# A nanobody against a Mesorhizobium ACT domain-containing protein

The target was an ACT domain-containing protein from Mesorhizobium.

Target sequence: MNAPAAGRQPGYRLLITVDKGMQAVMRVLDVLAQRSVMPETINIEQGPEALAITVTVREFAESEAASIACRLQTLVTTRTVNVTQIS

Starting nanobody: QVQLVESGGGLVQAGGSLRLSCAVSGRTFSRYPVGWFRQAPGKEREFVATISRSGSLILYADSVKGRFTISRDTAKNMVFLQMNSLKIEDTALYYCAVGTTLTVTRGGGGLDVDYWGQGTQVTVSS

This is the structural model for those sequences.
């Protein structure tokens, strides 16, 4: 009998759109650090009106990804947080 | 490929309650986030509520917060919208929708919709 698929929790991509400025980036990174999140990747791209920060995480429960997304949205410099399950 | 079938619409007096149901066909898509949207005549379709795969993330439009409750029964591949304290401005065609990306916004939310249902009419009278 095979053991349950332990550690097969999905991955998530968080796309955080923030005001232009490195302070906005640092606020996002601070949230990740405070929650001891170790992202697989972090990518920052400058757009015409905003910065797009893409964070990928693996082996996350949906509730943890949701909690992080909600916390990030409370930042005054965050415009939106898109949450996509990736597996 | 995927079918979304809404039911439970109808005529109700202001202050009343109504429960919408959405049956989601297909094993794969029954595990995806589901949302409710609505469209009043002459207006653009607007977000109402969404529920994530496990139910851990639930988002509502400000206009319905506290009055509407979204829930799901994953065993039956069903999603529900309990609508209480209905107002005349809630009159609209209500659509069930499925997608993979939820958007969290200040005071609301969204869903990038991959598939739409046909809609069920809710009419609130005074």
């Amino acid at each position: 009998m095979n053991a349950p698929a332990a550690g097969r929790q999905p991955g998530y991509r968080l796309l955080i759109t923030v005001d232009k400025g490195m302070q906005a980036v640092m606020r996002v990174l601070d949230v990740l650090a405070q929650r001891s999140v170790m992202p697989e990747t972090i990518n920052i791209e400058q757009g015409p009106e905003a910065l797009a920060i893409t964070v990928t995480v693996r082996e996350f429960a949906e509730s943890e990804a949701a909690s992080i997304a909600c916390r990030l949205q409370t930042l005054v410099t965050t415009r939106t947080v898109n949450v996509t399950q990736i597996s | 490929q995927v079918q979304l079938v809404e039911s439970g619409g109808g005529l109700v007096q202001a202050g009343g309650s109504l429960r919408l149901s959405c049956a989601v066909s297909g094993r794969t898509f029954s595990r995806y986030p589901v949302g409710w949207f609505r469209q009043a005549p002459g207006k653009e379709r607007e977000f109402v509520a969404t529920i994530s795969r496990s139910g851990s993330l639930i988002l509502y439009a400000d206009s319905v917060k506290g009055r509407f409750t979204i829930s799901r029964d994953t065993a039956k591949n069903m999603v529900f919208l309990q609508m209480n304290s209905l107002k005349i401005e809630d009159t609209a065609l209500y659509y069930c929708a499925v997608g993979t990306t939820l958007t969290v916004t200040r005071g609301g939310g969204g869903l990038d919709v991959d598939y739409w249902g046909q809609g069920t009419q809710v009419t609130v009278s005074s």

All structures and binding outcomes here were computed, and none was measured in an experiment.

## The CDR3 threonines and the CDR2 loop

Trial 1 tested Thr103Asn in the nanobody (numbered sequentially along the chain): a far worse binder, by prediction. Thr103, in CDR3, had packed against the target's Thr80 and Asn82 and hydrogen-bonded to Asn82. With asparagine, the nanobody could not be placed reliably. Both residues are polar, so threonine's branched shape may have mattered. The starting design remained the current lead.

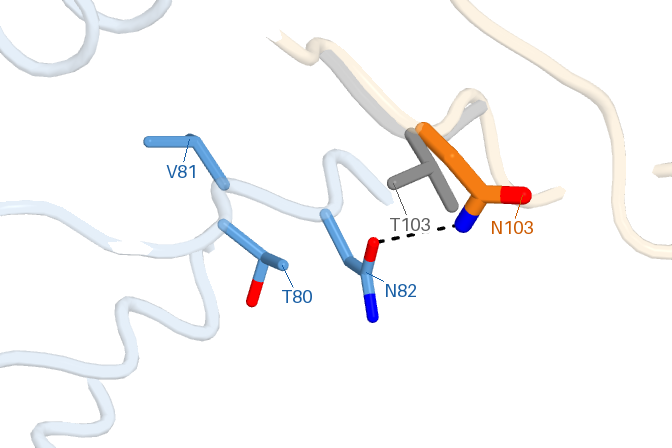
Thr103Asn near Thr80, Val81 and Asn82, with the old side chain gray, the new one orange and target residues blue. Dashes in these pictures mark polar contacts in a single prediction; the text goes by what most predictions agree on, which may be fewer bonds.

Trial 2 paired Gly55His with Leu57Tyr in CDR2, a probable severe impairment. Gly55 had only grazed the target's Glu62, while Leu57 had rested on Ala66 in the same helix. No dependable binding mode emerged. Two new rings may have crowded the helix, though neither was tested alone.

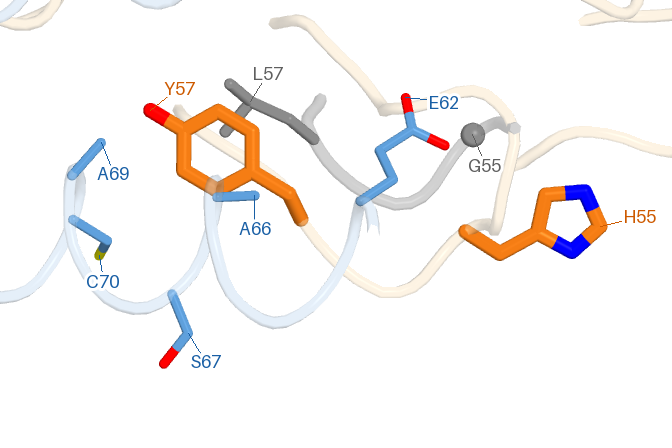
Gly55His and Leu57Tyr near target Glu62, Ala66 and Cys70.

In trial 3, Thr101Asn was predicted to weaken binding greatly. Thr101, in CDR3, had packed against the target's Asn82 and hydrogen-bonded to Thr84. Asparagine left the complex uncertain, suggesting that the ability to hydrogen-bond was not enough here.

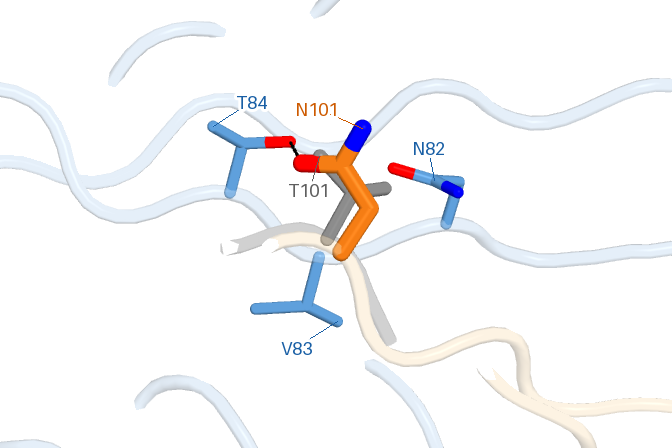
Thr101Asn near target Asn82, Val83 and Thr84.

The outcome of trial 4, Ser56Gly with Thr100Ser, was a large predicted loss of binding. Ser56 had touched the target's Glu62 and Ser63, with a backbone hydrogen bond to Glu62, whereas Thr100 had only skimmed Val83, Thr84 and Gln85. The variant found no convincing placement. Both substitutions could have loosened their loops, and their effects could not be separated.

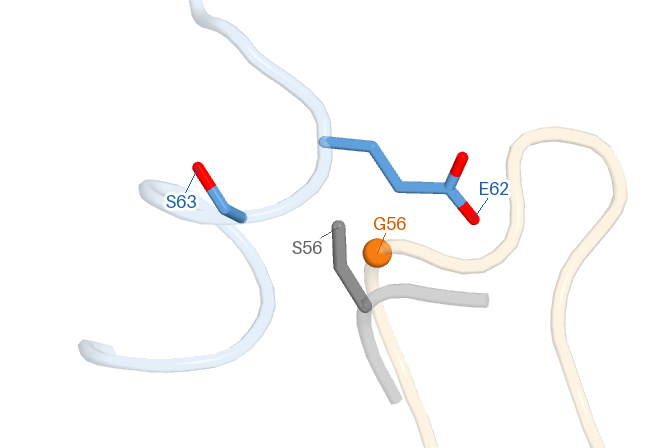
Ser56Gly beside target Glu62 and Ser63.

Trial 5 tried Thr101Met: a much poorer predicted binder, with no trustworthy model of the complex. Methionine is long and flexible, and lacks the hydroxyl that threonine could offer the target's Thr84.

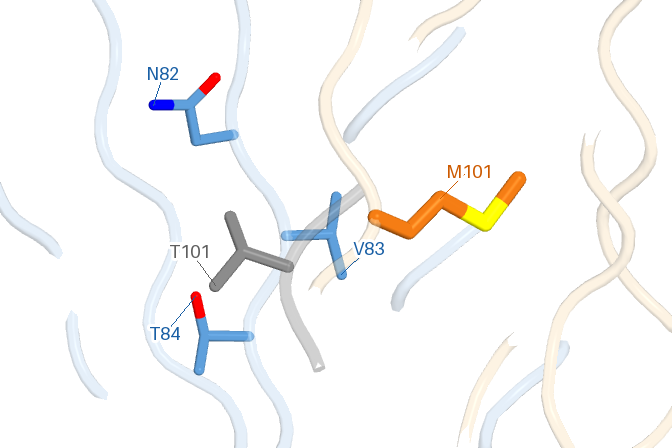
Thr101Met laid onto the earlier pose, near target Asn82, Val83 and Thr84.

Trial 6 made Thr101Ile, a probable major impairment, and the binding mode was again unresolved. Isoleucine keeps threonine's branching but is larger and nonpolar. Taken with asparagine and methionine, this suggested that the spot beside the target's Asn82 and Thr84 needed small size and a hydroxyl together.

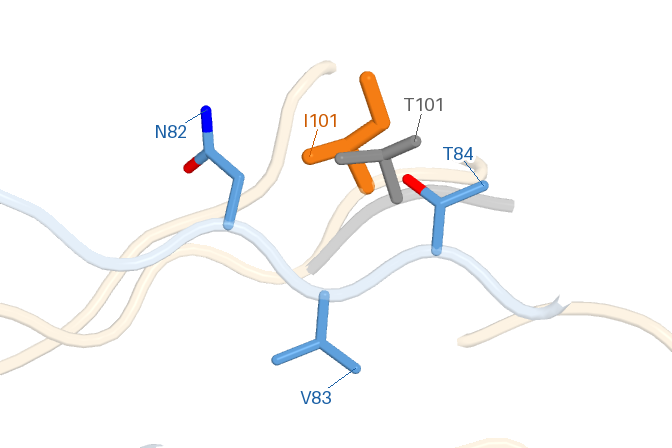
Thr101Ile near target Asn82, Val83 and Thr84.

## CDR3 along the target's strand

In trial 7, Thr105Lys strengthened predicted binding. Lysine packed against the target's Thr80 just as threonine had, while the nanobody's neighboring Arg106 gained a hydrogen bond to the backbone of target Gln73. Lysine formed no salt bridge, so its benefit may have been indirect, through the way the loop sat. This design became the current lead.

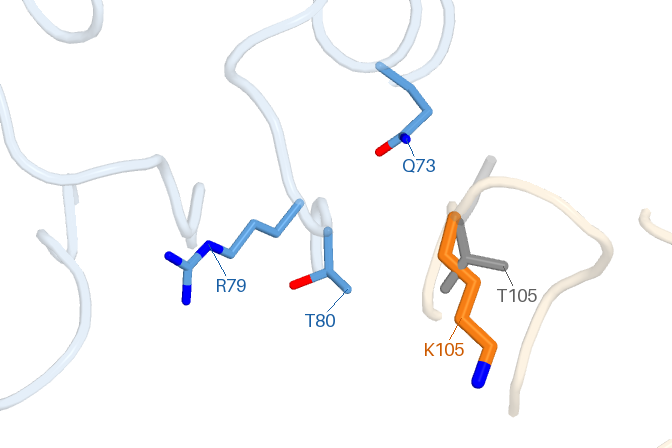
Thr105Lys near target Gln73, Arg79 and Thr80.

The outcome of trial 8, Thr100Gly with Leu102Asp, was a steep loss in computed binding. Thr100 had made only marginal contact, but Leu102 had been hydrogen-bonded, backbone to backbone, with the target's Val83, as in a β-sheet. No reliable complex remained. Glycine and aspartate both favor strands poorly, so either could have disturbed that pairing.

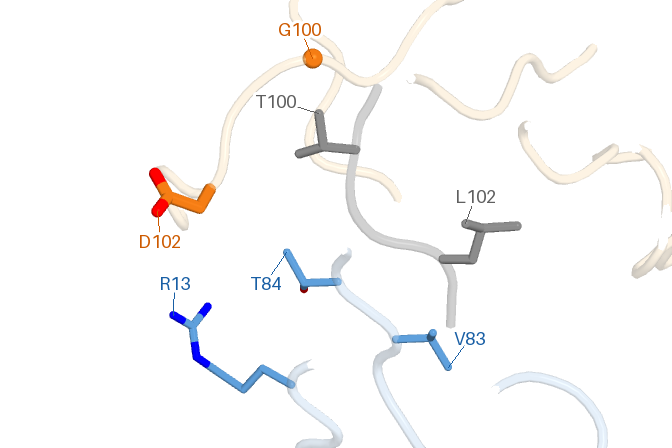
Thr100Gly and Leu102Asp laid onto the earlier pose, with target Arg13, Val83 and Thr84.

Trial 9 combined Ser52Lys and Val104Asp: a far worse binder in the model, with no credible placement. Ser52 had hydrogen-bonded to the target's Glu62, and Val104 had packed on Gln73 while pairing its backbone with Val81. Lysine may have been too long despite its complementary charge, or aspartate too costly to bury.

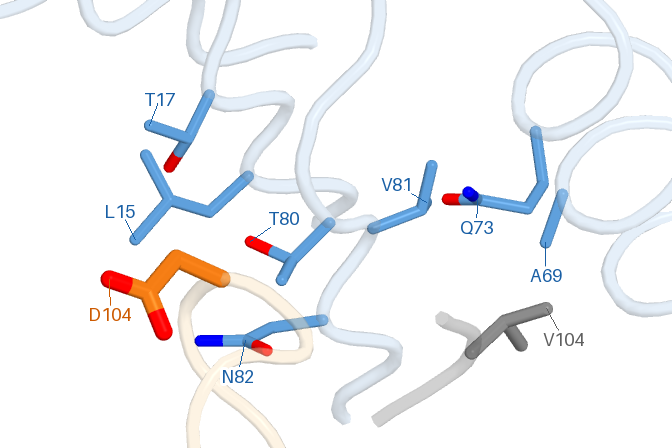
Val104Asp laid onto the earlier pose, near target Ala69, Gln73 and Val81.

Trial 10 joined Thr101Ile to Gly110Ser, a probable severe impairment that left the complex undefined. Gly110 had no consistent contact with the target. Because isoleucine alone had already been damaging, losing the Thr101 bond to target Thr84 was the simpler explanation.

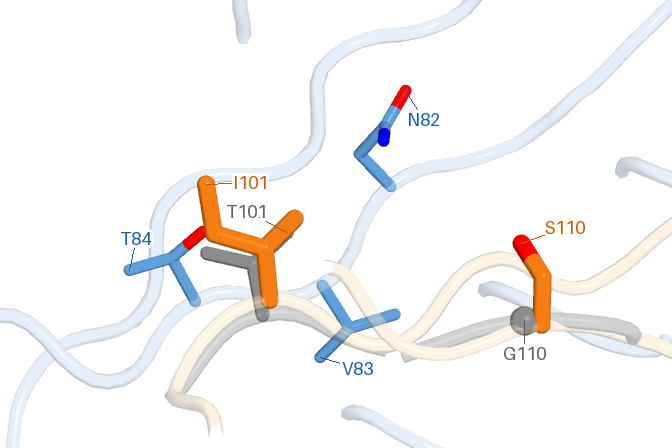
Thr101Ile and Gly110Ser, with target Asn82, Val83 and Thr84.

## The target's helix and the contacts beside it

In trial 11, Gly55Asp with Val104Leu greatly strengthened predicted binding. Leu104 kept valine's backbone bond to the target's Val81 and its packing on Gln73, and added packing on Ala69, Cys70 and Val81. The longer side chain seemed to fill a largely nonpolar space between helix and strand.

Where Gly55 had merely brushed the target's Glu62, Asp55 hydrogen-bonded to it through the backbone, so the contact was not an attraction between charges. The nanobody's Ser56 gained a hydrogen bond to Glu62, Ser54 traded one for packing, and Arg106 lost its bond to target Gln73. Neither substitution could be credited alone, and both entered the current lead.

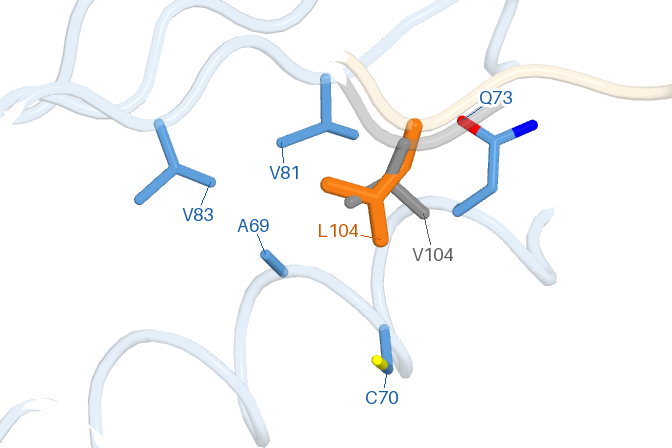
Val104Leu among target Ala69, Cys70, Gln73, Val81 and Val83.

The outcome of trial 12, Ser52Arg with Lys105Thr, was a large predicted loss of binding, with no dependable pose. It replaced the serine bonded to the target's Glu62 and undid the earlier gain beside Thr80. Thr105 had supported a defined complex in the starting design, which cast suspicion on the bulky arginine without isolating it.

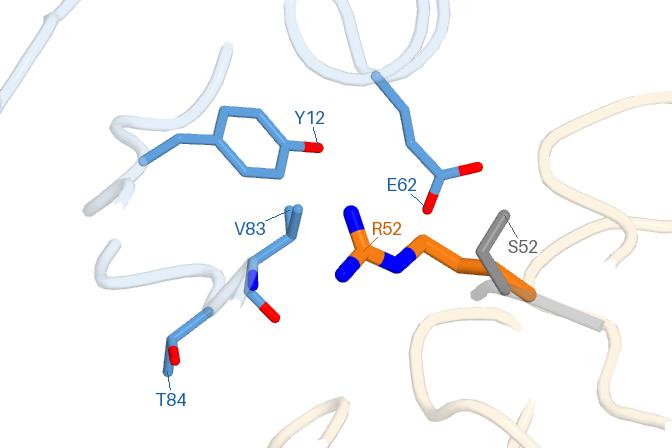
Ser52Arg laid onto the earlier pose, near target Tyr12, Glu62 and Val83.

Trial 13 tested Leu104Phe: a much worse predicted binder that could not be positioned with confidence. Leucine had fitted against the target's Ala69, Cys70, Gln73 and Val81. The rigid ring was perhaps too large for a space that accepted valine and leucine.

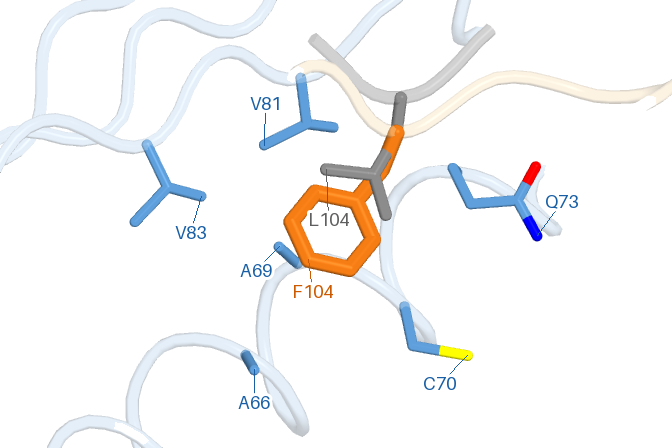
Leu104Phe among target Ala69, Cys70, Gln73 and Val81.

## Contacts at either end of the target's strand

Trial 14 made Lys105Ile, a probable impairment. Isoleucine still packed on the target's Thr80, so the contacts did not explain the decline. Lysine had now outperformed both threonine and isoleucine, hinting that its charge or flexibility helped.

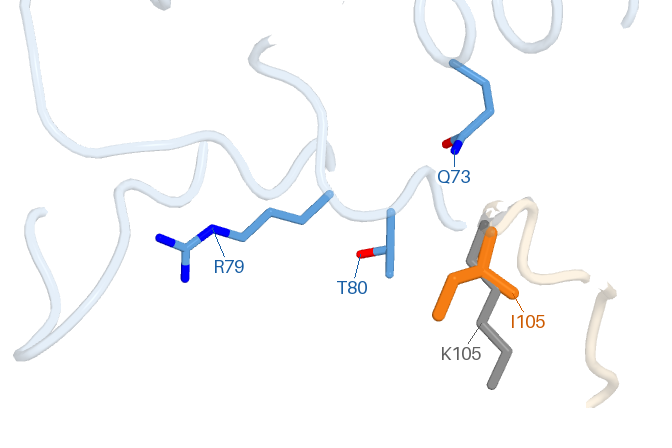
Lys105Ile near target Gln73, Arg79 and Thr80.

In trial 15, Thr101Pro sharply weakened computed binding and left no clear binding mode. Like the other replacements here, proline removed the hydroxyl available to the target's Thr84. It may also have distorted the backbone just before the strand pairing.

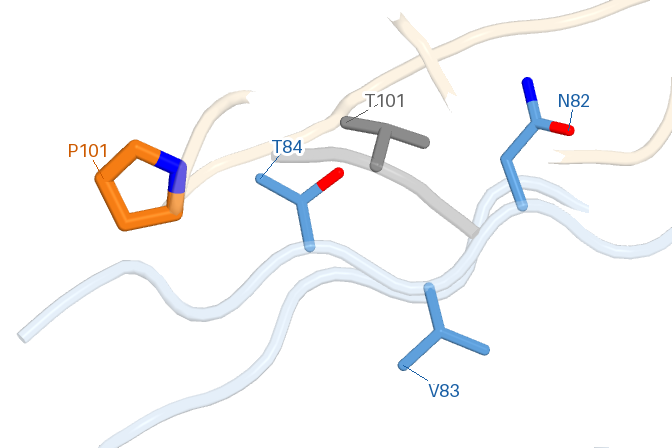
Thr101Pro laid onto the earlier pose, near target Asn82, Val83 and Thr84.

The outcome of trial 16, Arg53Asn with Lys105Tyr, was a large predicted loss of binding, although the complex stayed defined. Asn53 kept arginine's backbone bond to the target's Glu62 and hydrogen-bonded to Gln85 instead of packing on it. Tyr105 packed on target Thr80 as lysine had. These similar contacts did not account for the loss, though the pair did remove two positive charges.

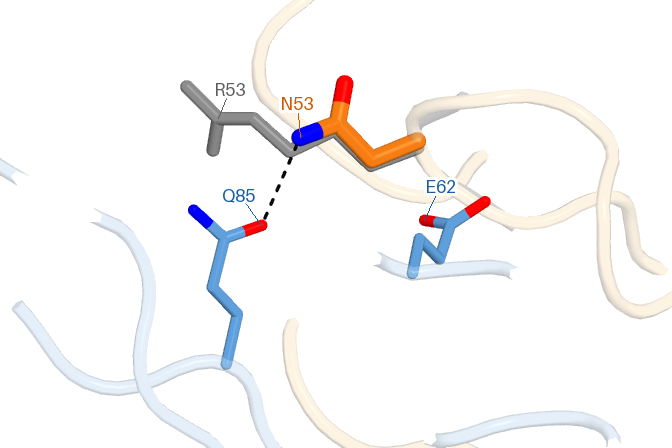
Arg53Asn near target Glu62 and Gln85.

Trial 17 tried Leu102Ile: a better binder, by prediction. The backbone bond with the target's Val83 was unchanged, and the new side chain added no contact. Isoleucine's branching favors an extended backbone, which may have steadied the pairing. This design became the current lead.

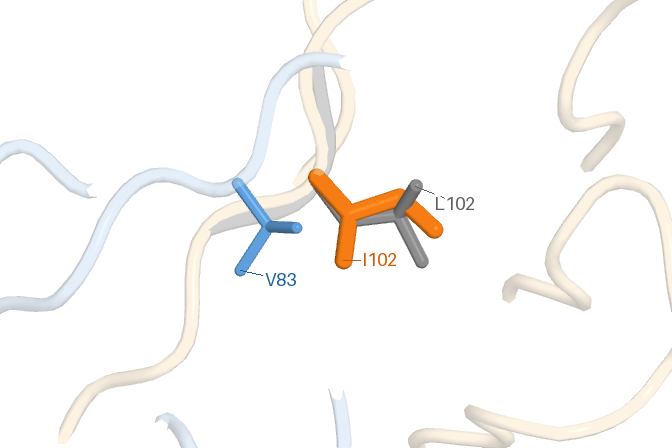
Leu102Ile beside target Val83.

Trial 18 paired Ile102Ser with Lys105Leu, a probable major impairment with no reliable placement. Ile102 had paired with the target's Val83, while Lys105 by then only brushed Gln73, Arg79 and Thr80. Serine is a weaker strand former and leucine lacks lysine's charge, so either might have contributed.

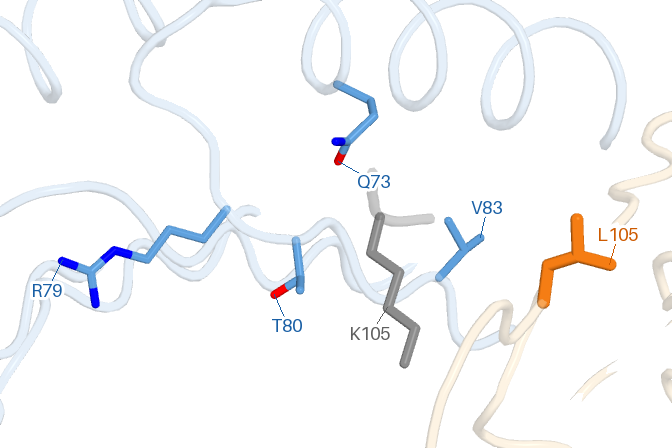
Lys105Leu laid onto the earlier pose, near target Gln73, Arg79 and Thr80.

## The whole interface

The best design came from trial 17 and carried Gly55Asp, Leu102Ile, Val104Leu and Thr105Lys. It was predicted to bind far better than the starting nanobody, with a confidently modelled interface.

Final nanobody: QVQLVESGGGLVQAGGSLRLSCAVSGRTFSRYPVGWFRQAPGKEREFVATISRSDSLILYADSVKGRFTISRDTAKNMVFLQMNSLKIEDTALYYCAVGTTITLKRGGGGLDVDYWGQGTQVTVSS

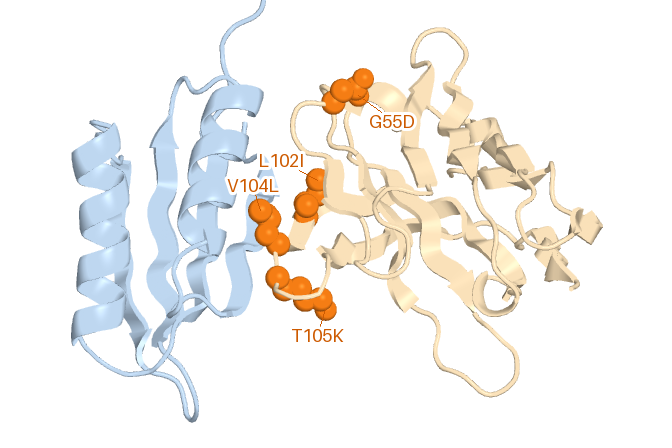
The final complex, with the target pale blue, the nanobody pale orange and the substituted side chains as orange spheres.

The predictions favored a CDR3 lying along the target's strand, with binder positions 102 and 104 pairing their backbones with target Val83 and Val81. Isoleucine did best at 102. Position 104 seemed to need a medium-sized aliphatic side chain, with leucine reaching target Ala69, Cys70 and Gln73. Threonine was preferred at 101 and 103, bonding to target Thr84 and Asn82. Lysine was favored at 105 despite its light contact, beside an Arg106 that held the backbone of target Thr78.

In CDR2, the favored arrangement gathered binder residues 52 to 56 around the target's Glu62, using small serines and backbone hydrogen bonds, with Arg53 reaching target Gln85 and Leu57 resting on target Ala66.

The predictions argued most clearly against replacing Thr101, and against asparagine at 103, phenylalanine at 104 and isoleucine at 105. Long basic residues at 52, rings at 55 and 57, and aspartate at 102 or 104 also looked unfavorable, but were tested only alongside other substitutions.